Shaping an antibody interface against cytochrome c oxidase copper chaperone

This site on cytochrome c oxidase copper chaperone poses a mixed chemical problem: a binder must accommodate hydrophobic loop residues, exposed backbone groups and a charged helix, all side by side. The binder here is an antibody Fv with heavy (HC) and light (LC) chains. All structures and binding outcomes described here are computed, not measured.

Target sequence: MVEAEAPIAGVSNEISTKPAVDEQGNPLKPCCACPETRKLRDDCVLFNGEENCQTYIEAHRACLTSYGFIV

Starting design: VH: EVQLVQSGAEVKKPGESLKISCKGSGYTFTSFWIGWVRQMPGKGLEWMGIIDPKYSDIRYSPSFQGQVTISADKSITTAYLQWSSLKASDTAMYYCARFPFHTARGEEMLWGQGTLVTVSS VL: DIVMTQTPLSSPVTLGQPASISCRSSQSLDVDDDNSALSWLQQRPGQPPRLLIYEASSRASGVPDRFSGSGAGTDFTLKISRVEAEDVGVYYCMQSLLAPFTFGGGTKVEIK

Numbering is sequential along each chain rather than by an antibody scheme, and residues without an HC or LC label belong to the target. In the starting model, HC Trp33, HC Ile50, LC Ala99 and LC Phe101 surround Ile70, near the target's C-terminus. HC Asp52 and HC Asp57 form salt bridges with Arg61, while CDR-L1 lies against Pro30 and Cys31. Each variant is built on and compared with the template, meaning the best design so far.

1. HC His102Leu replaces a CDR-H3 histidine that has no lasting contact with the target. The replacement is predicted to be helpful, and this variant becomes the template. The leucine lies against Pro30, Phe69 and Val71, its backbone hydrogen-bonds to that of Ile70, and neighbouring HC Phe101 now reaches Ile70 too. A nonpolar side chain probably settles into this hydrophobic patch more readily than a polar imidazole, bringing the two backbones together.

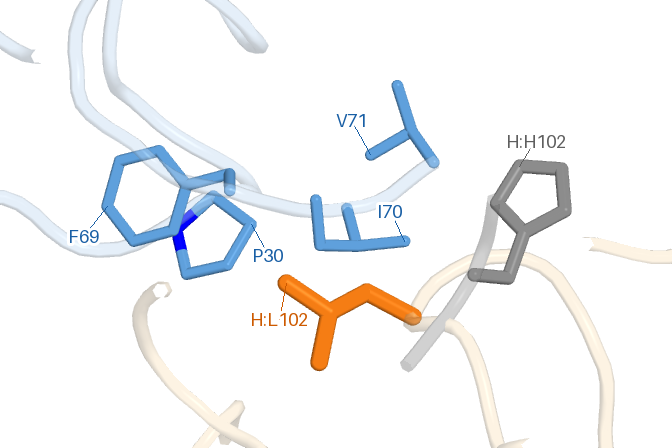
HC His102Leu, with the old side chain in gray, the new one in orange, and target residues Pro30, Phe69, Ile70 and Val71 in blue. Throughout, dashed lines are the polar contacts of just the one model drawn; the description keeps to bonds found in a majority of the models.

2. LC Leu98Arg puts a charge in CDR-L3, where the leucine rests on Ala20, Gly68 and Phe69. It is predicted to be harmful and is dropped. The variant cannot be placed reliably on the target, so its contacts are unknown. Plausibly, the long, charged arginine is a poor match for a compact nonpolar site.

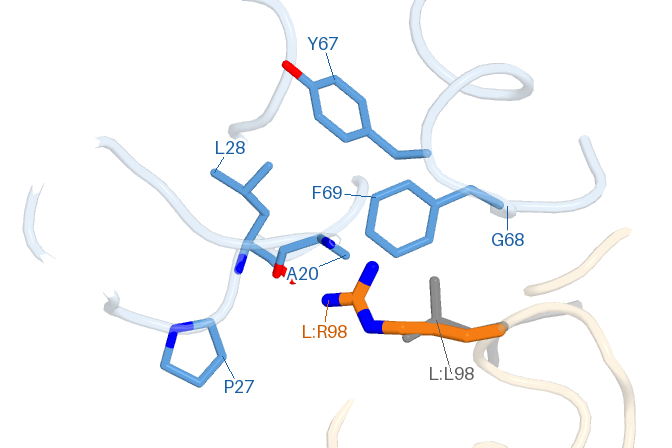
LC Leu98Arg, superimposed on the template's pose, near Ala20, Tyr67, Gly68 and Phe69.

3. HC Arg59Pro alters a CDR-H2 residue that, in the template, only grazes Ile15, Thr17, Thr65 and Ile70. This is predicted to be very harmful, so the arginine stays. No dependable pose emerges, and such faint contacts hardly explain so large a loss. Proline lacks a backbone NH and restricts backbone angles, so it may distort the antibody itself.

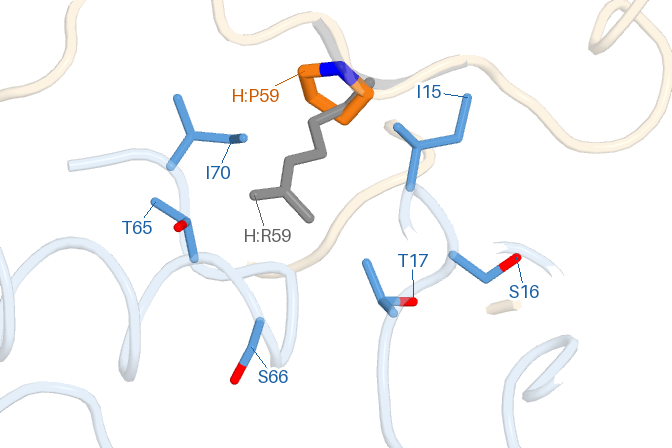
HC Arg59Pro, superimposed on the template's pose, near Ile15, Thr17, Thr65 and Ile70.

4. HC Trp33Gln/Arg59Thr changes the same arginine along with a CDR-H1 tryptophan that covers Ile70 and hydrogen-bonds to the Val71 backbone. Predicted to be harmful, the pair is set aside. The glutamine scarcely reaches Ile70, while the threonine meets Ile15 and Ile70. The binder shifts, gaining backbone hydrogen bonds from CDR-H2 to Val11 and Asn13, but Ile70 loses its contact with HC Phe101 and its backbone bond to HC Leu102. A looser hold on the C-terminus is the likely cost, though neither replacement can be blamed alone.

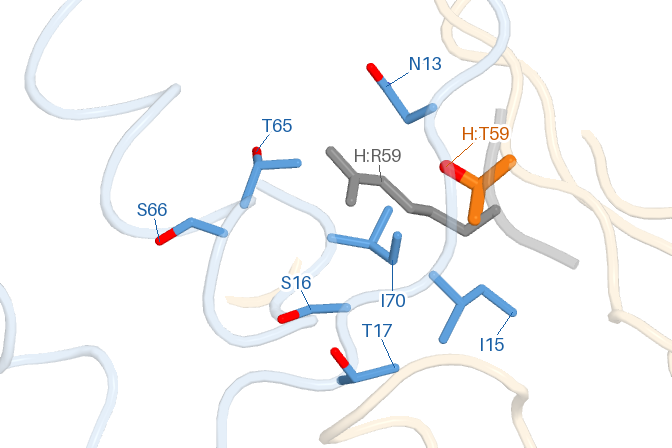
HC Arg59Thr with Asn13, Ile15, Thr17, Thr65 and Ile70.

5. HC Thr103Val exchanges a hydroxyl for a methyl group in a CDR-H3 residue that just brushes Val71. The change is predicted to be harmful and is not kept. Without a trustworthy pose, contacts offer no explanation. Since the two side chains are nearly the same shape, polarity may matter here.

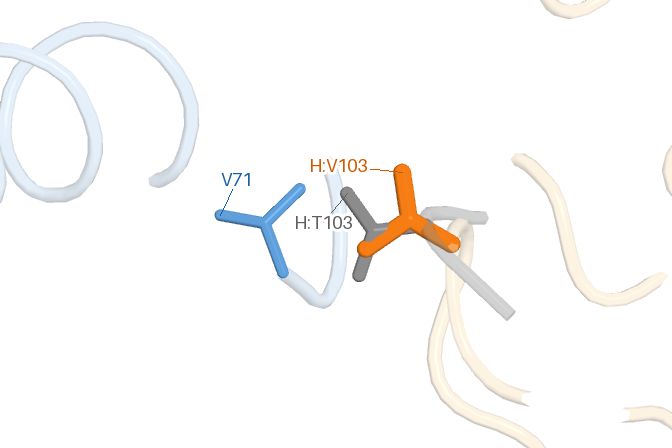
HC Thr103Val beside Val71.

6. HC Tyr55Phe removes the hydroxyl from a CDR-H2 ring lying against Glu58 and Arg61 on the target's helix. It is predicted to be harmless, with no gain, and the template stands. Phenylalanine keeps both contacts, suggesting that the hydroxyl contributes little.

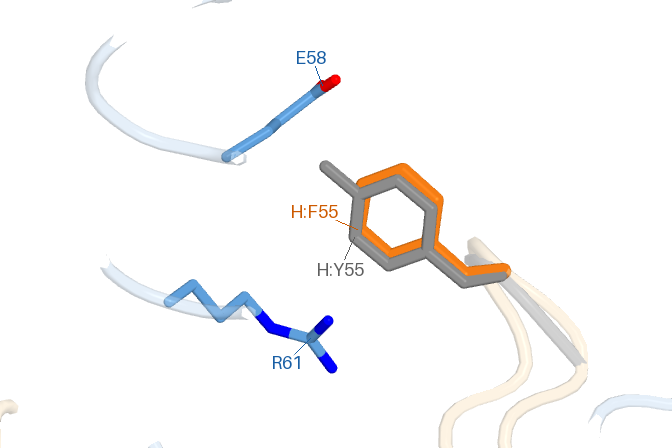
HC Tyr55Phe with Glu58 and Arg61, the template superimposed on the variant's pose.

7. HC Ile58Leu moves the branch point of a CDR-H2 side chain with no persistent target contact. The replacement is predicted to be harmless, leaving the template unchanged. Leucine touches Ser12, but this peripheral contact with a small polar residue apparently adds little.

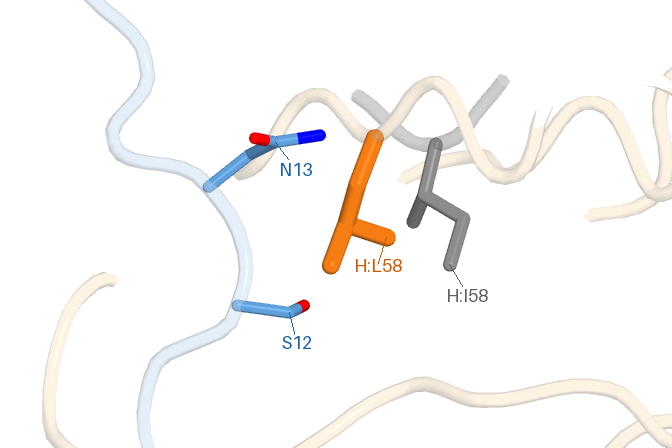
HC Ile58Leu near Ser12 and Asn13.

8. HC Asp57Gly/Ile58Tyr removes an aspartate that forms a salt bridge with Arg61 and enlarges its unengaged neighbour. Together they are predicted to be harmless, and neither is retained. The glycine only skims Asn13, while the tyrosine lies against Asn13 and Glu14 and pairs its backbone with those of Asn13 and Ile15. Elsewhere, HC Trp33 gains Ile15, HC Arg59 gains Thr17 and LC Val31 makes a backbone bond to Cys31, but HC Phe101 loses Ile70. Gains may offset losses, or the salt bridge may simply be worth little.

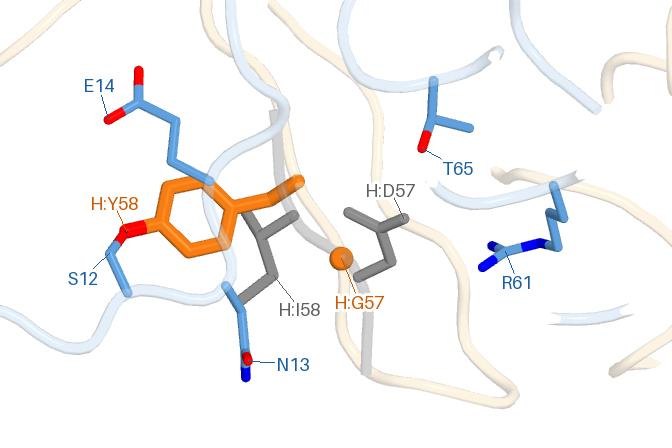
HC Asp57Gly/Ile58Tyr with Ser12, Asn13, Glu14, Arg61 and Thr65.

9. HC Ile58Arg/Phe101Tyr puts a charge at the unengaged CDR-H2 position and adds a hydroxyl to the CDR-H3 ring resting on Ile70 and Val71. This combination is predicted to be harmless and does not displace the template. The arginine finds no stable partner and the tyrosine keeps the ring's contacts, so the target probably meets much the same surface.

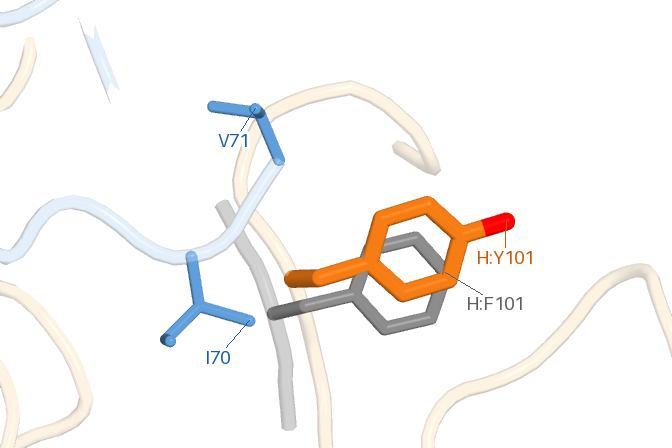
HC Phe101Tyr beside Ile70 and Val71.

10. HC Tyr55Ala removes the whole ring that contacts Glu58 and Arg61. The truncation is predicted to be harmless, though it is not adopted. Alanine makes no lasting contact, the binder shifts, and both HC Asp52 and HC Asp57 lose their salt bridges to Arg61. These helix contacts seem dispensable, perhaps because exposed charges are almost as well satisfied by water.

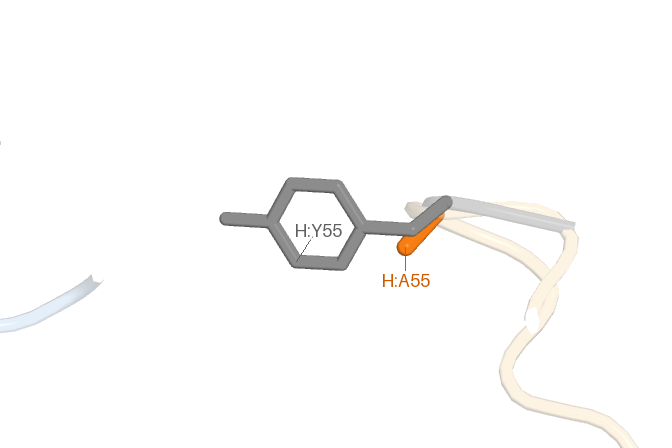
HC Tyr55Ala, with the template superimposed on the variant's pose and no target residue near enough to draw.

11. HC Tyr55Trp offers Glu58 and Arg61 a larger ring in place of the tyrosine they touch. It is predicted to be harmless, and the template stays. Tryptophan makes only glancing contact with either residue. With phenylalanine, alanine and tryptophan all tolerated, this position appears to contribute little.

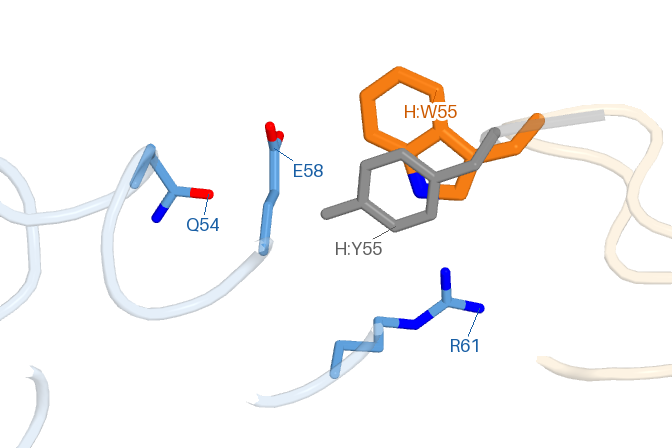
HC Tyr55Trp with Gln54, Glu58 and Arg61.

12. HC Thr103Ile/LC Leu97Gln changes the threonine that brushes Val71 and a CDR-L3 leucine seated on Pro30 and Phe69. The pair is predicted to be very harmful and is discarded. No reliable pose is available. A polar amide probably suits the proline and phenylalanine rings poorly, and isoleucine may repeat the trouble seen with valine at HC 103, but their shares cannot be separated.

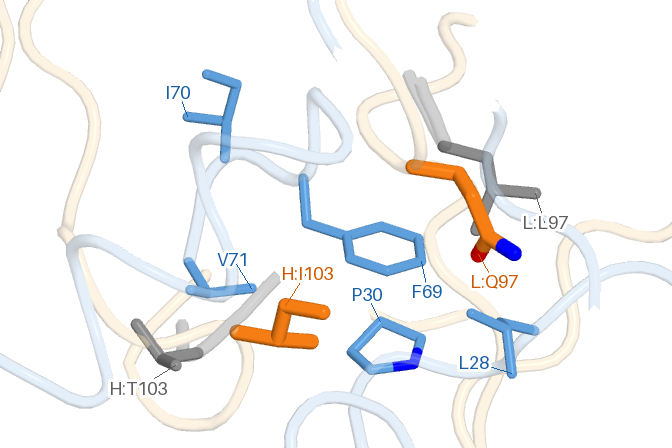
HC Thr103Ile/LC Leu97Gln with Leu28, Pro30, Phe69, Ile70 and Val71.

13. HC Phe101Pro/LC Asp30Glu replaces the ring on Ile70 and Val71 and lengthens a CDR-L1 acid that hardly reaches Lys29. The combination is predicted to be helpful, and both replacements enter the template. Proline keeps the Val71 contact, while glutamate lies along Lys29 and forms a salt bridge with it. The extra methylene plausibly supplies the reach, and proline may steady CDR-H3, but this variant alone cannot assign the credit.

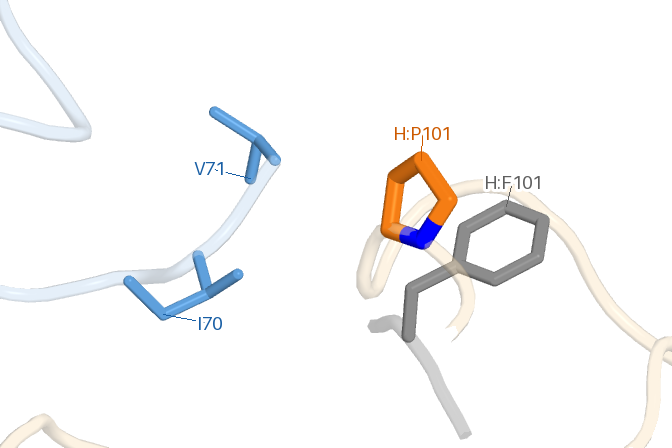
HC Phe101Pro beside Ile70 and Val71.

14. HC Ile58Asn/LC Asp32Arg changes an isoleucine that now touches Asn13 and reverses the charge of a CDR-L1 residue resting on Cys31. Predicted to be very harmful, the pair goes no further. Its placement on the target is uncertain. HC 58 has tolerated other side chains, so suspicion falls on the arginine, whose bulk and charge may be unwelcome near Lys29 and Arg38, although it is not tested alone.

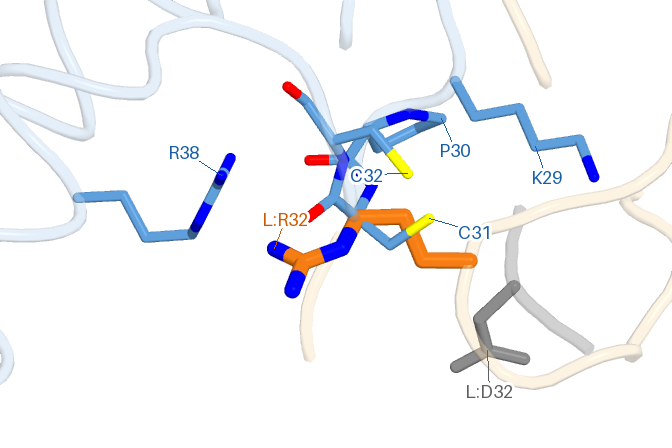
LC Asp32Arg, superimposed on the template's pose, near Lys29, Pro30, Cys31, Cys32 and Arg38.

15. LC Phe101Gly strips away a CDR-L3 ring that presses on Ile70. The replacement is predicted to be helpful and is carried into the template. Glycine has only slight contact with Ile70, but the binder shifts: HC Phe99 now meets that side chain, and LC Leu97 makes a backbone hydrogen bond to the Ile70 backbone, while LC Leu98 gives up Ala20. Removing the ring probably lets the target's tail settle better between the chains. A residue can make a contact and still obstruct a better arrangement.

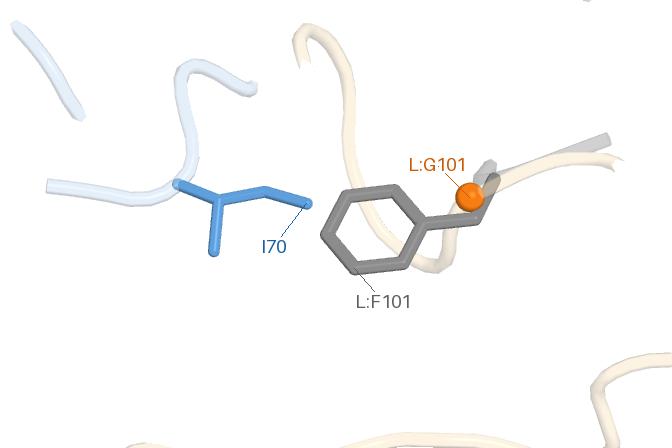
LC Phe101Gly beside Ile70.

16. HC Thr103Asp/LC Asp32Asn adds a charge where threonine now rests on Val71 and removes one from the residue against Cys31. The two are predicted to be harmless and are not taken forward. The new aspartate only grazes Val71, and the asparagine preserves the Cys31 contact. Unless the effects cancel, this suggests that HC 103 accepts another small polar residue and that LC 32 needs no negative charge.

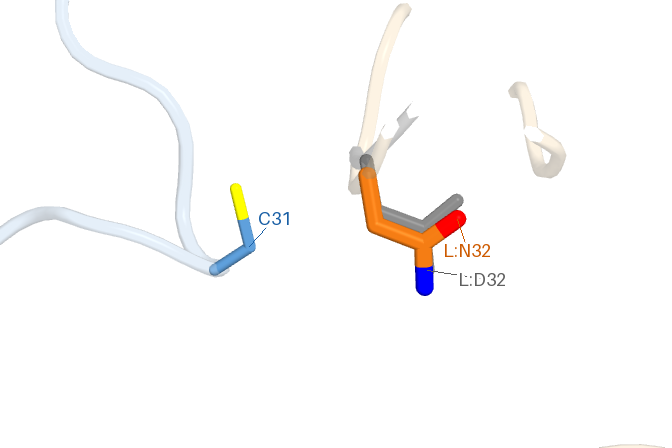
LC Asp32Asn beside Cys31.

17. LC Glu30Asp shortens the acid paired with Lys29, restoring the starting residue. The reversal is predicted to be harmless, and the template keeps glutamate. Aspartate loses the salt bridge and merely skims Lys29 and Pro30. The bridge thus seems to matter little, which points toward HC Pro101 as the source of the gain in variant 13, although the template has changed since then.

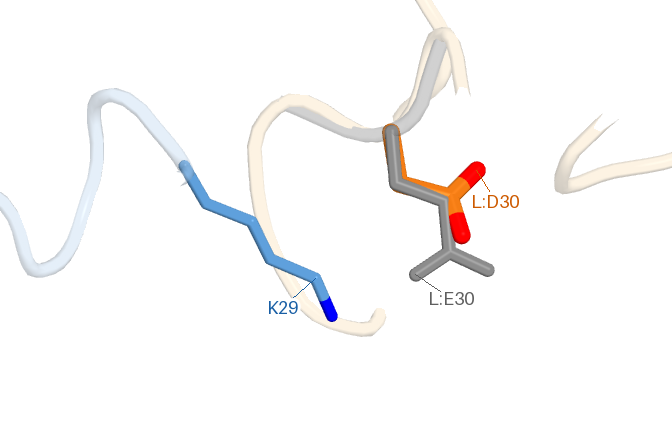
LC Glu30Asp beside Lys29.

18. LC Leu98Trp enlarges the leucine lying on Gly68 and Phe69. This is predicted to be very harmful, and leucine remains. Tryptophan keeps both contacts and adds Tyr67, while HC Thr103 loses Val71. These small changes do not explain the size of the drop. Since arginine also fares poorly here, the site may prefer a nonpolar side chain no larger than leucine.

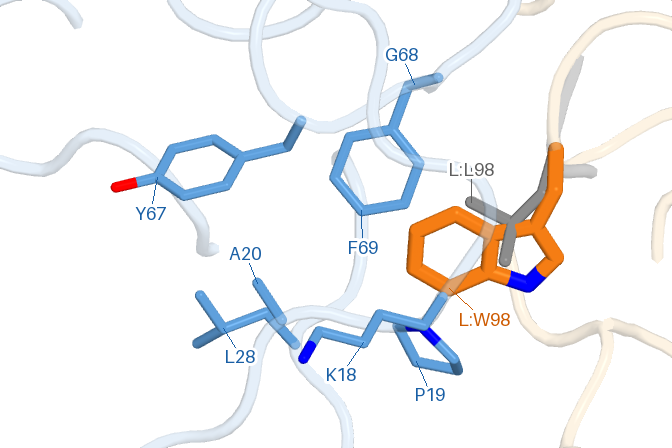
LC Leu98Trp with Ala20, Leu28, Tyr67, Gly68 and Phe69.

The best design overall is variant 15, which carries HC His102Leu/Phe101Pro and LC Asp30Glu/Phe101Gly. Its predicted binding is far better than that of the starting design, and its interface is modelled with moderate confidence.

Final design: VH: EVQLVQSGAEVKKPGESLKISCKGSGYTFTSFWIGWVRQMPGKGLEWMGIIDPKYSDIRYSPSFQGQVTISADKSITTAYLQWSSLKASDTAMYYCARFPPLTARGEEMLWGQGTLVTVSS VL: DIVMTQTPLSSPVTLGQPASISCRSSQSLEVDDDNSALSWLQQRPGQPPRLLIYEASSRASGVPDRFSGSGAGTDFTLKISRVEAEDVGVYYCMQSLLAPGTFGGGTKVEIK

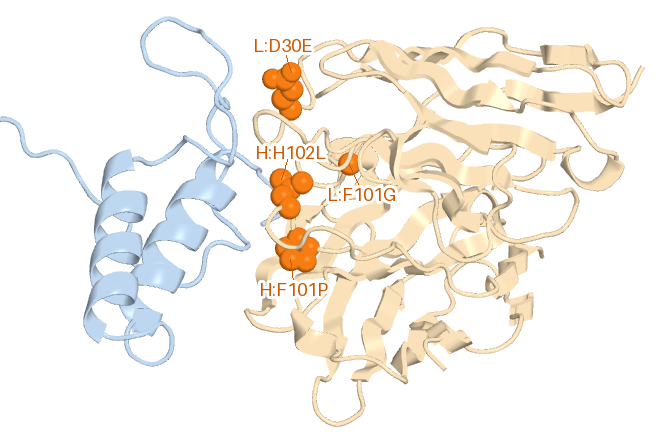
The whole final complex, with the target in pale blue, the binder in pale orange, and side chains that differ from the start as orange spheres.

The predictions favor a binder that encloses the target's Phe69, Ile70 and Val71, together with Pro30, in nonpolar side chains of moderate size. Leucines at HC 102, LC 97 and LC 98 do much of this, with HC Trp33, HC Ile50 and HC Phe99 around Ile70 and HC Pro101 against Val71. Glycine at LC 101 appears to leave room for the fit. Backbone hydrogen bonds complete it, joining HC Leu102 and LC Leu97 to Ile70, LC Ala99 to Gly68, and LC Val31 to Cys31.

At the edges, the predictions lean toward small polar residues at HC 103 and LC 32, allow variety at HC 55 and HC 58, and place little weight on the salt bridges to Arg61 and Lys29. They disfavor arginine or tryptophan at LC 98, proline at HC 59 and valine at HC 103. On the weaker evidence of paired replacements, they also caution against isoleucine at HC 103, arginine at LC 32, and glutamine in place of HC Trp33 or LC Leu97.